Tuning an antibody Fv against SdhE

The target is the bacterial FAD assembly factor SdhE: MNSSAPVTSSSPPPTGRDENEIVDPLAARRRRLHYRSWHRGTKEADILIGGFCDKHLADWGEAEIQWYEQLLEETDVDIMAWAIGTAPVPERYQGEIMSAMQALDYLSTP

The starting binder is an antibody Fv: VH: DVQLQESGPGLVKPSQSLSLTCSVTGYSINSKYILSWIRQFPGNKLEWMGYINNKGNTGFNPSLKSRFSITRDTSKNQFFLKLNSVTTEDTATYYCTRRYVLILGLQFWGQGTSVTVSS VL: DIQLTQTTSSLSASLGDRVTISCRASQDATRRFNWYQQKPDGTVKLLIYYVDDLASGVPSRFTASGSGRDYSLAISNLEQEDIATYFCQQASTSGRTFGGGTKLEIK

Co-folded model of the target and the binder:
Amino acid sequence: MNSSAPVTSSSPPPTGRDENEIVDPLAARRRRLHYRSWHRGTKEADILIGGFCDKHLADWGEAEIQWYEQLLEETDVDIMAWAIGTAPVPERYQGEIMSAMQALDYLSTP
Amino acid sequence: DVQLQESGPGLVKPSQSLSLTCSVTGYSINSKYILSWIRQFPGNKLEWMGYINNKGNTGFNPSLKSRFSITRDTSKNQFFLKLNSVTTEDTATYYCTRRYVLILGLQFWGQGTSVTVSS
Amino acid sequence: DIQLTQTTSSLSASLGDRVTISCRASQDATRRFNWYQQKPDGTVKLLIYYVDDLASGVPSRFTASGSGRDYSLAISNLEQEDIATYFCQQASTSGRTFGGGTKLEIK
Repeated sequence: MNSSAPVTSSSPPPTGRDENEIVDPLAARRRRLHYRSWHRGTKEADILIGGFCDKHLADWGEAEIQWYEQLLEETDVDIMAWAIGTAPVPERYQGEIMSAMQALDYLSTP
Repeated sequence: DVQLQESGPGLVKPSQSLSLTCSVTGYSINSKYILSWIRQFPGNKLEWMGYINNKGNTGFNPSLKSRFSITRDTSKNQFFLKLNSVTTEDTATYYCTRRYVLILGLQFWGQGTSVTVSS
Repeated sequence: DIQLTQTTSSLSASLGDRVTISCRASQDATRRFNWYQQKPDGTVKLLIYYVDDLASGVPSRFTASGSGRDYSLAISNLEQEDIATYFCQQASTSGRTFGGGTKLEIK
């Protein structure tokens, strides 16, 4: 049995995609998280949460995406207070992703 | 009230280094700030050059090809620009700016200092 | 890089007029869009940030709007002090870029 069936990824979008081509299984969740991150309802929350999302979202796997989906169900008042450091972070959110949010370096980039 | 003032030489020869100082004075209640250098060429084009934040982290416009650095002296409330290997194309008015991290607009500007690169 | 185009390089208007200055981005600027005023003496002030928020001390006769790639600044009830060059600016993750400026003169 020969497994040499061609897979072509050279076709231009939106044509020529091989049905066997692996796509990002988290793509819809990333799009929704990006939209939600930039539509918080105040400019300060949009900038902080959206800017953080812009820097990190593409690097996340399922566990990080699930963590972030839960975080975005919290109020912006709470998220902002945790990120800026004016309120303590709940134990369920402590960890590397929250530490990255508290770094605020994504606000320093252009 | 935050005030910024640029200082440094107005004339630099090609191939030398340009060094400028931004002195920051006045009251500021925000400790999470970004300081930046902006230049304006003859003909009015504005170019963002780079930033330094309150922790000392920096980021630069790629067009400057590592010729550019920003440093600071927090004890004097100063930050500095160094641009190496200048050419006449670096002739510009140089501005320093400061902003709060949650306001992406450049809130405070110095008066600008004119630099001519000429042999 | 996101390029910004201000197609009108200069504008002339009368005291009391309303003017609109347009700026078009080469890509979606995702609301990270600011406006600056540069007076003839070279001093620069932030007017508007995040599309439509007035900076501290800016009179309410300055307004702005936009989304995606199309943004505008409006100045109503023009006063002599509004003689200046107006720059748009975007602050996307790819970098900060400015429009070429629109010089406003009062007849």

HC and LC mark the binder's heavy and light chains, each numbered sequentially along the sequence shown. The site on SdhE includes helical residues such as Trp38, Lys43, Ile47, Leu48, Met80 and Ile84, along with the end of the chain, from Gln102 to Pro110. All structures and binding outcomes here come from computer prediction, not measurement. Each mutant is compared with the parent sequence, the best design up to that point.

HC Ile103, in CDR-H3, has no steady contact with the target. Would we regret ordering HC I103G? Probably: predicted binding gets worse, and the mutant has no reliable pose. Contacts do not explain this, though glycine may make the loop too flexible.

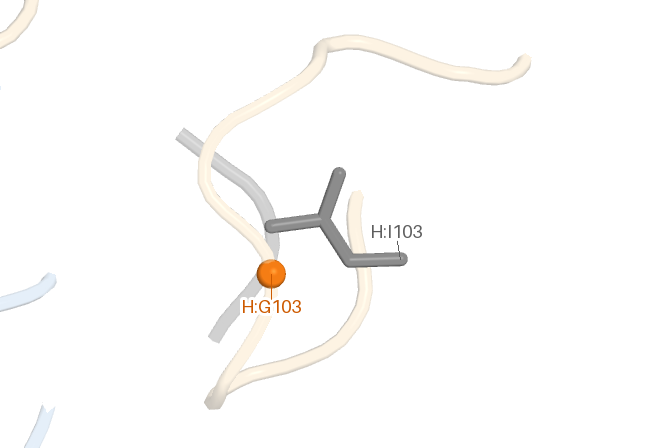
HC I103G, with no target residue near enough to draw; close-ups show old side chains in gray, new ones in orange and target residues in blue. Throughout, dashed lines are the polar contacts of just the one model drawn; some don't hold up in repeat predictions, and the text doesn't count them.

LC Arg96, in CDR-L3, packs against target Pro110. With LC R96T, would the complex be more or less stable? More stable, the prediction says. Thr96 only grazes target Thr109 and Pro110. HC Asn53 and HC Lys55 lose their hydrogen bonds to the target, and HC Leu102 leaves target Leu107, so the contacts offer no clear explanation. Perhaps a smaller, uncharged side chain accommodates the target's tail more easily. This mutant becomes the parent sequence.

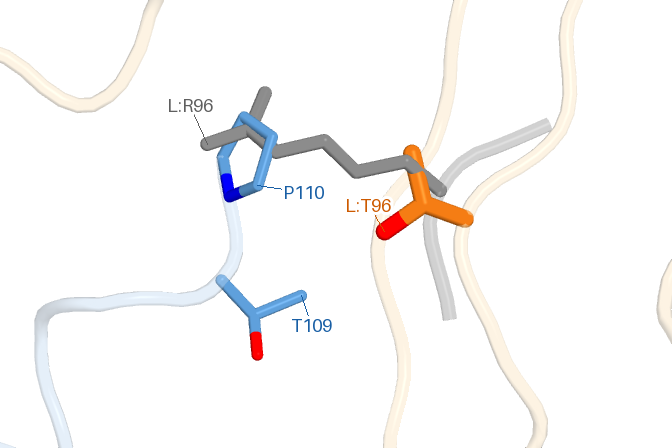
LC R96T beside target Thr109 and Pro110, with the old binder laid onto the new pose.

HC Val101, in CDR-H3, rests against target Leu107. Would you expect HC V101L to loosen the binder's hold? Yes, the predicted hold is far looser, and no convincing pose emerges. Both side chains are hydrophobic, so leucine's extra length or different branching is the likely problem.

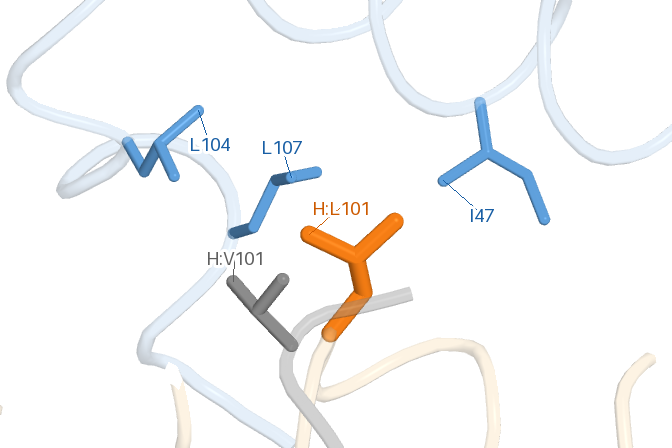
HC V101L laid onto the earlier pose, with target Ile47, Leu104 and Leu107.

HC Arg99, in CDR-H3, hydrogen bonds to the backbone of target Leu107 and Ser108 and packs against Ser108. Does binding rise after HC R99T? No, predicted binding falls sharply, and the binder cannot be placed with confidence. Arginine can offer hydrogen bonds to backbone oxygens from a distance that threonine probably cannot span.

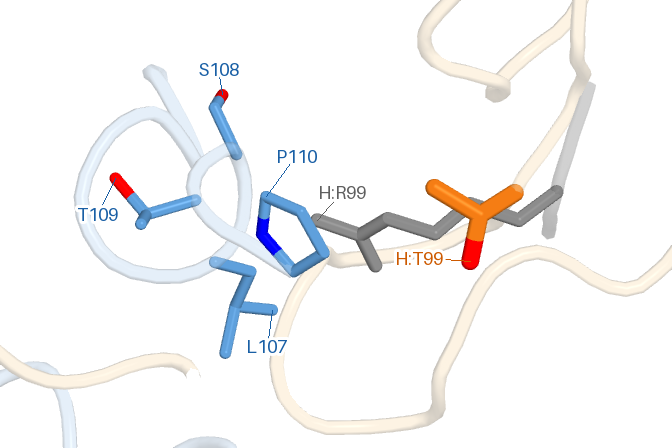
HC R99T laid onto the earlier pose, with target Leu107 through Pro110.

HC Leu106, in CDR-H3, makes no lasting target contact, while LC Arg32, in CDR-L1, brushes target Gly51, Tyr106, Leu107 and Thr109. HC L106G with LC R32M: keep or toss? Toss; predicted binding is far worse and the pose is uncertain. Glycine may remove support for the loop, or the lost charge may matter, but the pair does not tell us which.

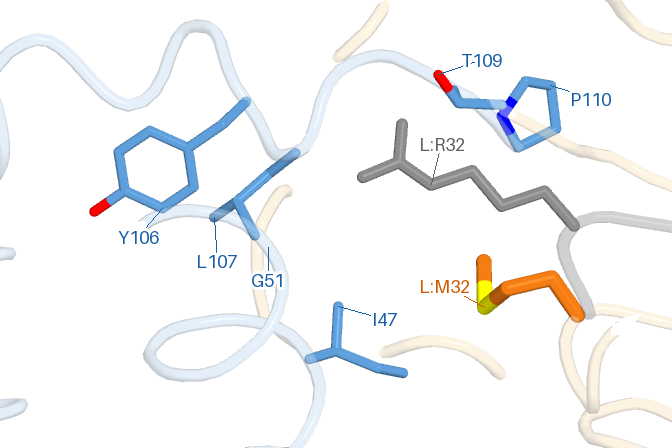
LC R32M with target Ile47, Gly51, Tyr106, Leu107, Thr109 and Pro110.

HC Ile34, in CDR-H1, lies against target Ser108. Is HC I34T an order we would regret? Very likely: computed binding is much worse, with no trustworthy pose. Threonine keeps the branching but is smaller and polar, which suggests that this spot needs nonpolar bulk even though its partner is a serine.

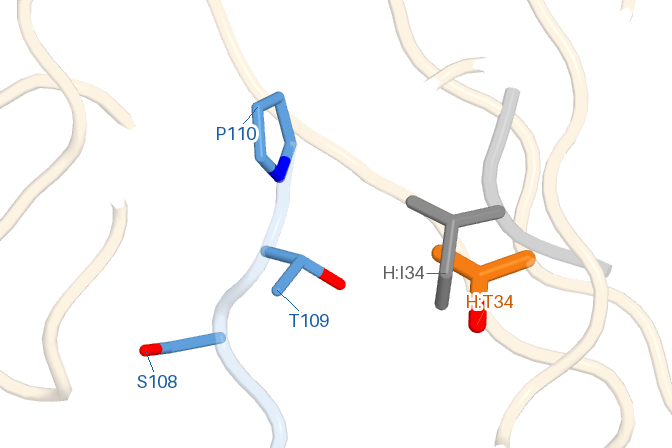
HC I34T with target Ser108, Thr109 and Pro110.

HC Lys32, in CDR-H1, packs against target Leu104, and the binder's own HC Leu104, in CDR-H3, packs against target Ile47. Would HC K32R with HC L104R make the complex more or less stable? Far less stable, by prediction, and without a settled pose. Putting a charge against hydrophobic Ile47 is a plausible cause, although the two substitutions cannot be separated.

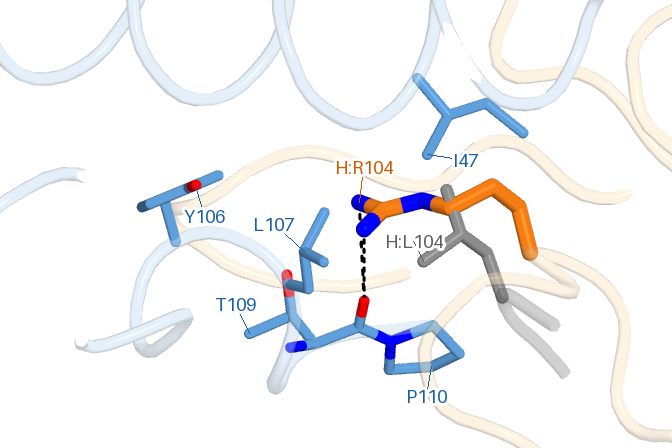
HC L104R with target Ile47, Tyr106, Leu107, Thr109 and Pro110.

LC Asp53, in CDR-L2, touches target Lys43 and forms a salt bridge with it. Would you expect LC D53N to loosen the hold? Yes, the modelled hold loosens greatly, and the pose becomes unreliable. Asparagine has almost the same shape as aspartate, so the negative charge is probably what counts.

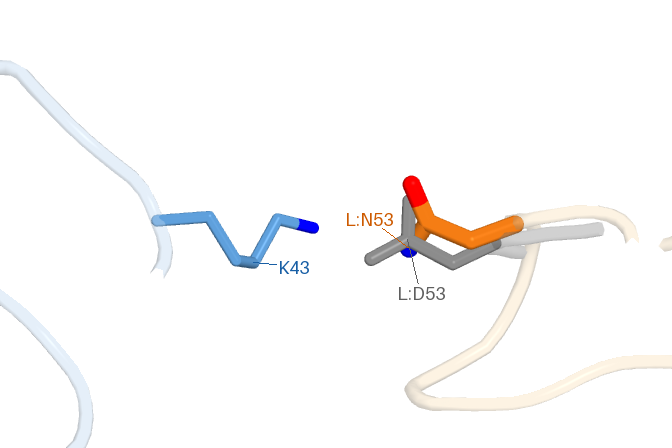
LC D53N laid onto the earlier pose, with target Lys43.

HC Arg99 bonds to the backbone of the target's tail, and LC Arg32 lightly touches Gly51 and that tail. Does binding rise after HC R99N with LC R32Y? No, predicted binding drops steeply, leaving no credible pose. Asparagine can donate hydrogen bonds but, like threonine, probably lacks the reach. The tyrosine's own effect is unknown.

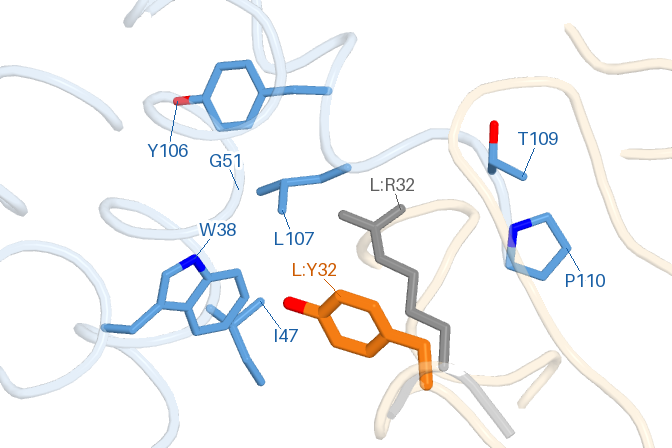
LC R32Y laid onto the earlier pose, with target Trp38, Ile47, Gly51, Tyr106, Leu107, Thr109 and Pro110.

HC Lys32 sits against target Leu104, and HC Arg99 holds the backbone of Leu107 and Ser108. Should we keep or toss HC K32I with HC R99V? Toss; computed binding worsens greatly, and no dependable pose is found. Isoleucine might suit a leucine neighbor, but valine's side chain cannot hydrogen bond, and that loss could hide any benefit.

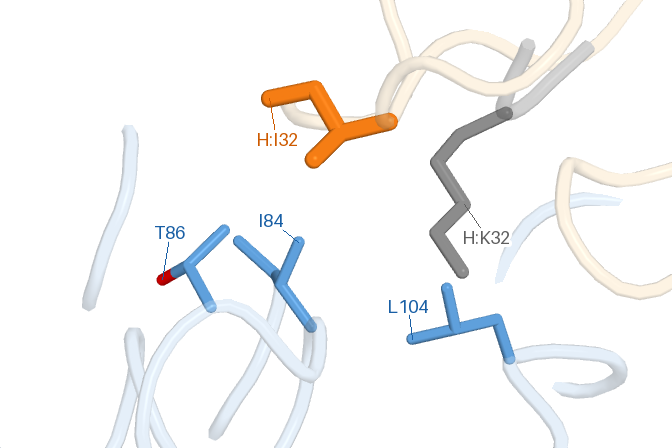
HC K32I with target Ile84, Thr86 and Leu104.

HC Tyr51, in CDR-H2, packs against target Ser108, and HC Leu104 against target Ile47. Would we regret ordering HC Y51H with HC L104Y? Probably: predicted binding is far worse, and the binder's placement is unclear. Histidine offers a smaller ring, while tyrosine may crowd Ile47. Either could be responsible.

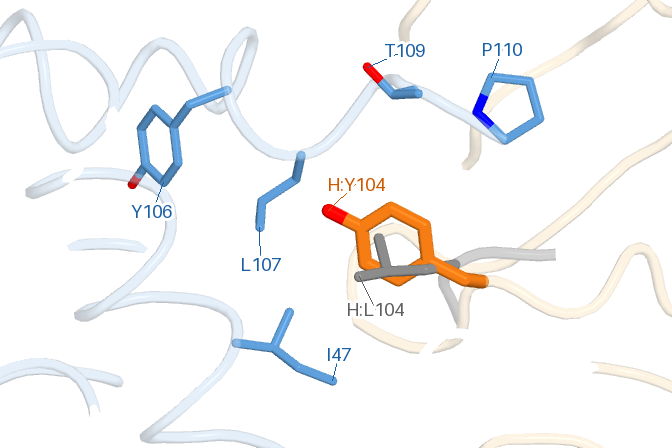
HC L104Y with target Ile47, Tyr106, Leu107, Thr109 and Pro110.

Neither HC Asn54, in CDR-H2, nor LC Ser92, in CDR-L3, contacts the target steadily. With HC N54F and LC S92I, would the complex be more or less stable? It is predicted to be more stable. Phe54 packs against target Leu104, while Ile92 just skims target Pro110. Elsewhere, LC Arg32 gains packing with target Trp38, and LC Asp52 forms a salt bridge with target Lys43. Covering a leucine with an aromatic ring plausibly helps, but neither substitution is tested alone. Both enter the parent sequence.

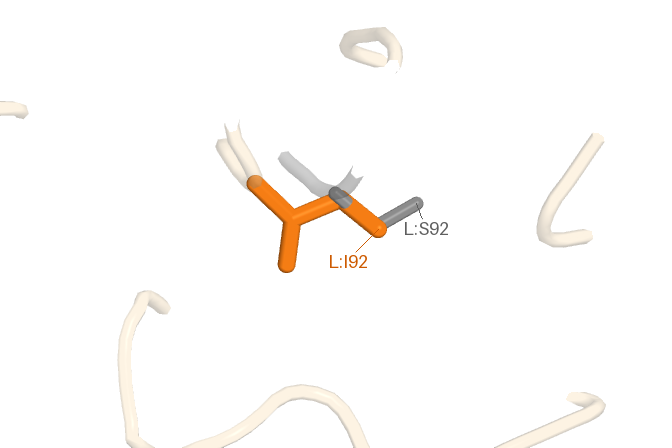
LC S92I, with the old binder laid onto the new pose and no target residue near enough to draw.

HC Tyr100 and HC Leu106, both in CDR-H3, lack steady target contacts. Would you expect HC Y100D with HC L106I to loosen the hold? Yes, the predicted hold is much weaker, with no clear pose. Target contacts give no explanation; one or both residues may help shape the loop.

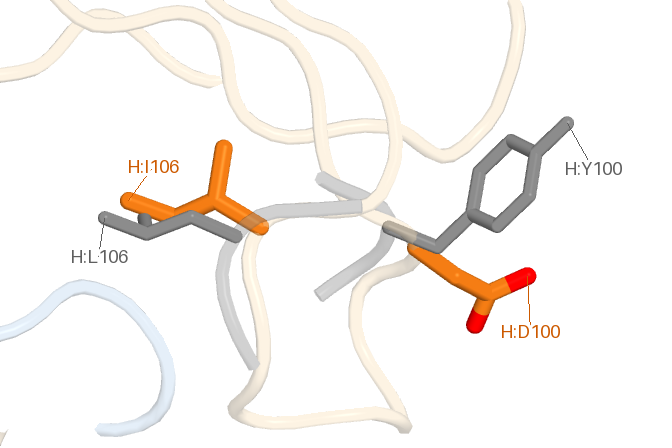
HC L106I and HC Y100D, with no target residue near enough to draw.

HC Val101 still packs against target Leu107. Does binding rise after HC V101L in the current parent sequence? No, predicted binding again falls a long way, and the pose is again uncertain. The same result in two backgrounds supports the idea of a tight space that suits valine.

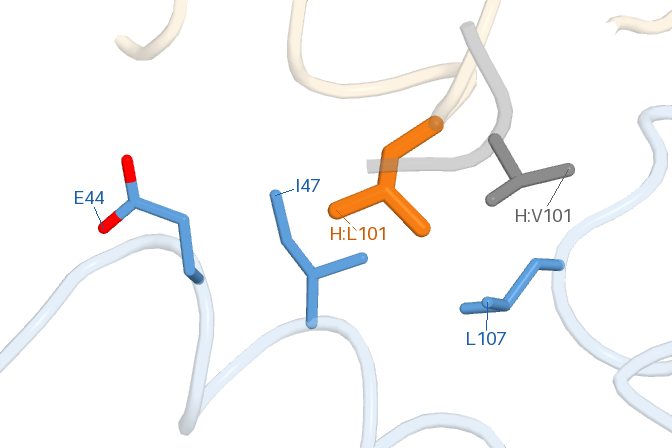
HC V101L laid onto the earlier pose, with target Glu44, Ile47 and Leu107.

LC Arg31, in CDR-L1, holds its positive charge near target Lys43, and LC Gly95, in CDR-L3, grazes target Thr109 and Pro110. LC R31L with LC G95L: keep or toss? Keep; predicted binding improves. Leu31 packs against target Lys43 and Ile47, while Leu95 has no steady target contact. HC Leu102 gains target Ile84, LC Arg32 moves from target Trp38 to Ile47, and LC Tyr50 gains a backbone hydrogen bond with Lys43. Trading charge repulsion for nonpolar packing is a likely reason, though Leu95 could contribute indirectly. Both substitutions join the parent sequence.

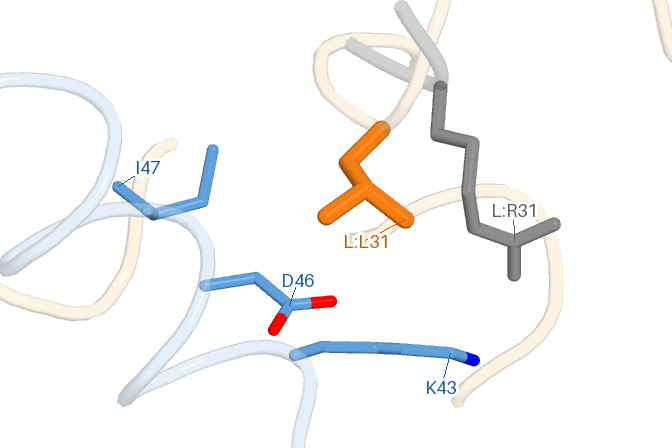
LC R31L with target Lys43, Asp46 and Ile47.

HC Arg99 still bonds to the backbone of target Leu107 and Ser108, while LC Thr30, in CDR-L1, has no steady target contact. Would we regret ordering HC R99G with LC T30S? Probably: modelled binding is far worse, with no reliable pose. Removing the arginine side chain is the likelier cause, given the other substitutions there, although Ser30 is not tested alone.

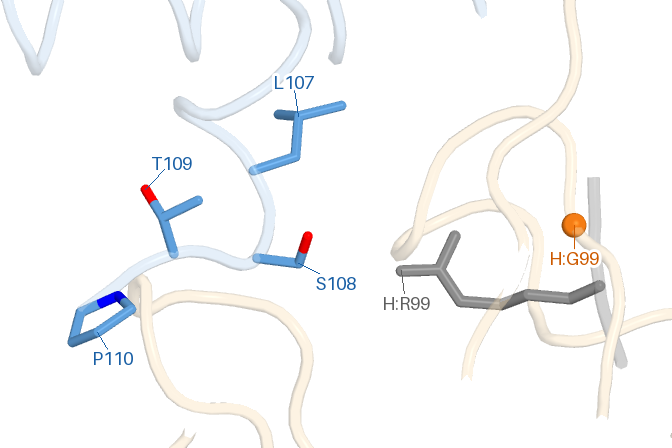
HC R99G with target Leu107 through Pro110.

Leucine is another option for HC Arg99, the partner of that same target backbone. Would HC R99L make the complex more or less stable? Far less stable, according to the prediction. Leu99 makes no steady contact, and the pose shifts. HC Leu104 and LC Arg32 pick up target Leu107, but HC Ile34 and HC Tyr51 lose Ser108, and HC Trp48 loses Pro110. Bulk without hydrogen bonding apparently cannot keep the tail in place.

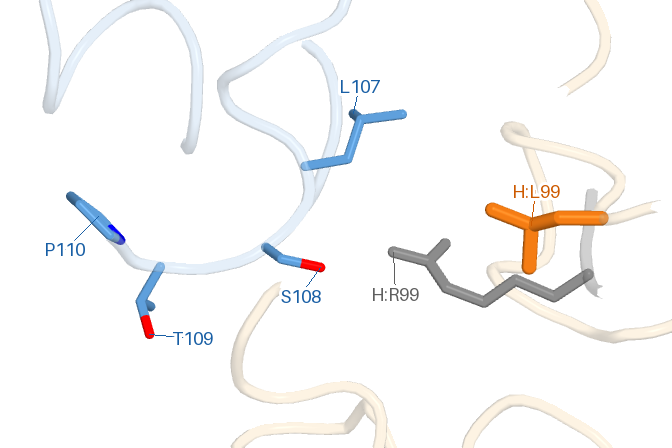
HC R99L with target Leu107 through Pro110.

The best design carries HC N54F and LC R31L, S92I, G95L and R96T. Its predicted binding is far better than the starting binder's, with moderate confidence in the interface.

Its sequence is: VH: DVQLQESGPGLVKPSQSLSLTCSVTGYSINSKYILSWIRQFPGNKLEWMGYINFKGNTGFNPSLKSRFSITRDTSKNQFFLKLNSVTTEDTATYYCTRRYVLILGLQFWGQGTSVTVSS VL: DIQLTQTTSSLSASLGDRVTISCRASQDATLRFNWYQQKPDGTVKLLIYYVDDLASGVPSRFTASGSGRDYSLAISNLEQEDIATYFCQQAITSLTTFGGGTKLEIK

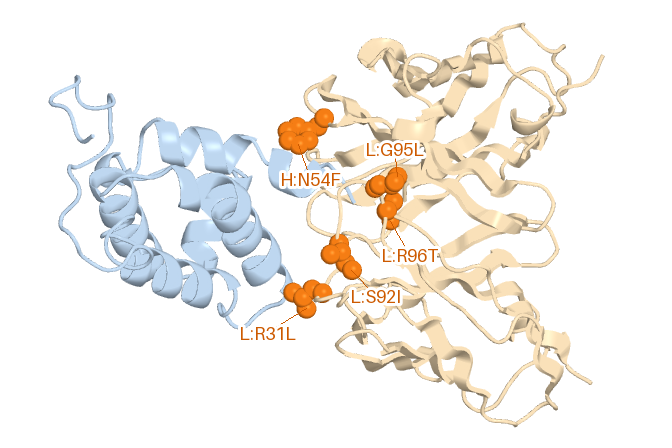
The final complex, with the target in pale blue, the binder in pale orange and side chains that differ from the start as orange spheres.

The predictions favor a binder that secures the tail of SdhE. HC Arg99 supplies long-reaching hydrogen bonds to the backbone of Leu107 and Ser108, and every mutant replacing it fares far worse. Around it, compact HC Val101 meets Leu107, nonpolar HC Ile34 and aromatic HC Tyr51 meet Ser108, and HC Asn53 again hydrogen bonds to that serine. Target Pro110 rests against HC Trp48, LC Ala91 and LC Thr96, where threonine is preferred to arginine.

The predictions also favor nonpolar cover for the target's hydrophobic residues: HC Phe54 on Leu104, HC Leu102 on Leu48, Met80 and Ile84, and HC Leu104, LC Leu31 and LC Tyr50 on Ile47. Target Lys43 is best met by negative charge, supplied by LC Asp52 and LC Asp53. They argue against neutralizing LC Asp53, enlarging HC Val101 or putting a small polar residue at HC 34 and, less certainly, against positive charge near Lys43. Even CDR-H3 residues without steady target contacts deserve caution, since mutants that change them also lose predicted binding.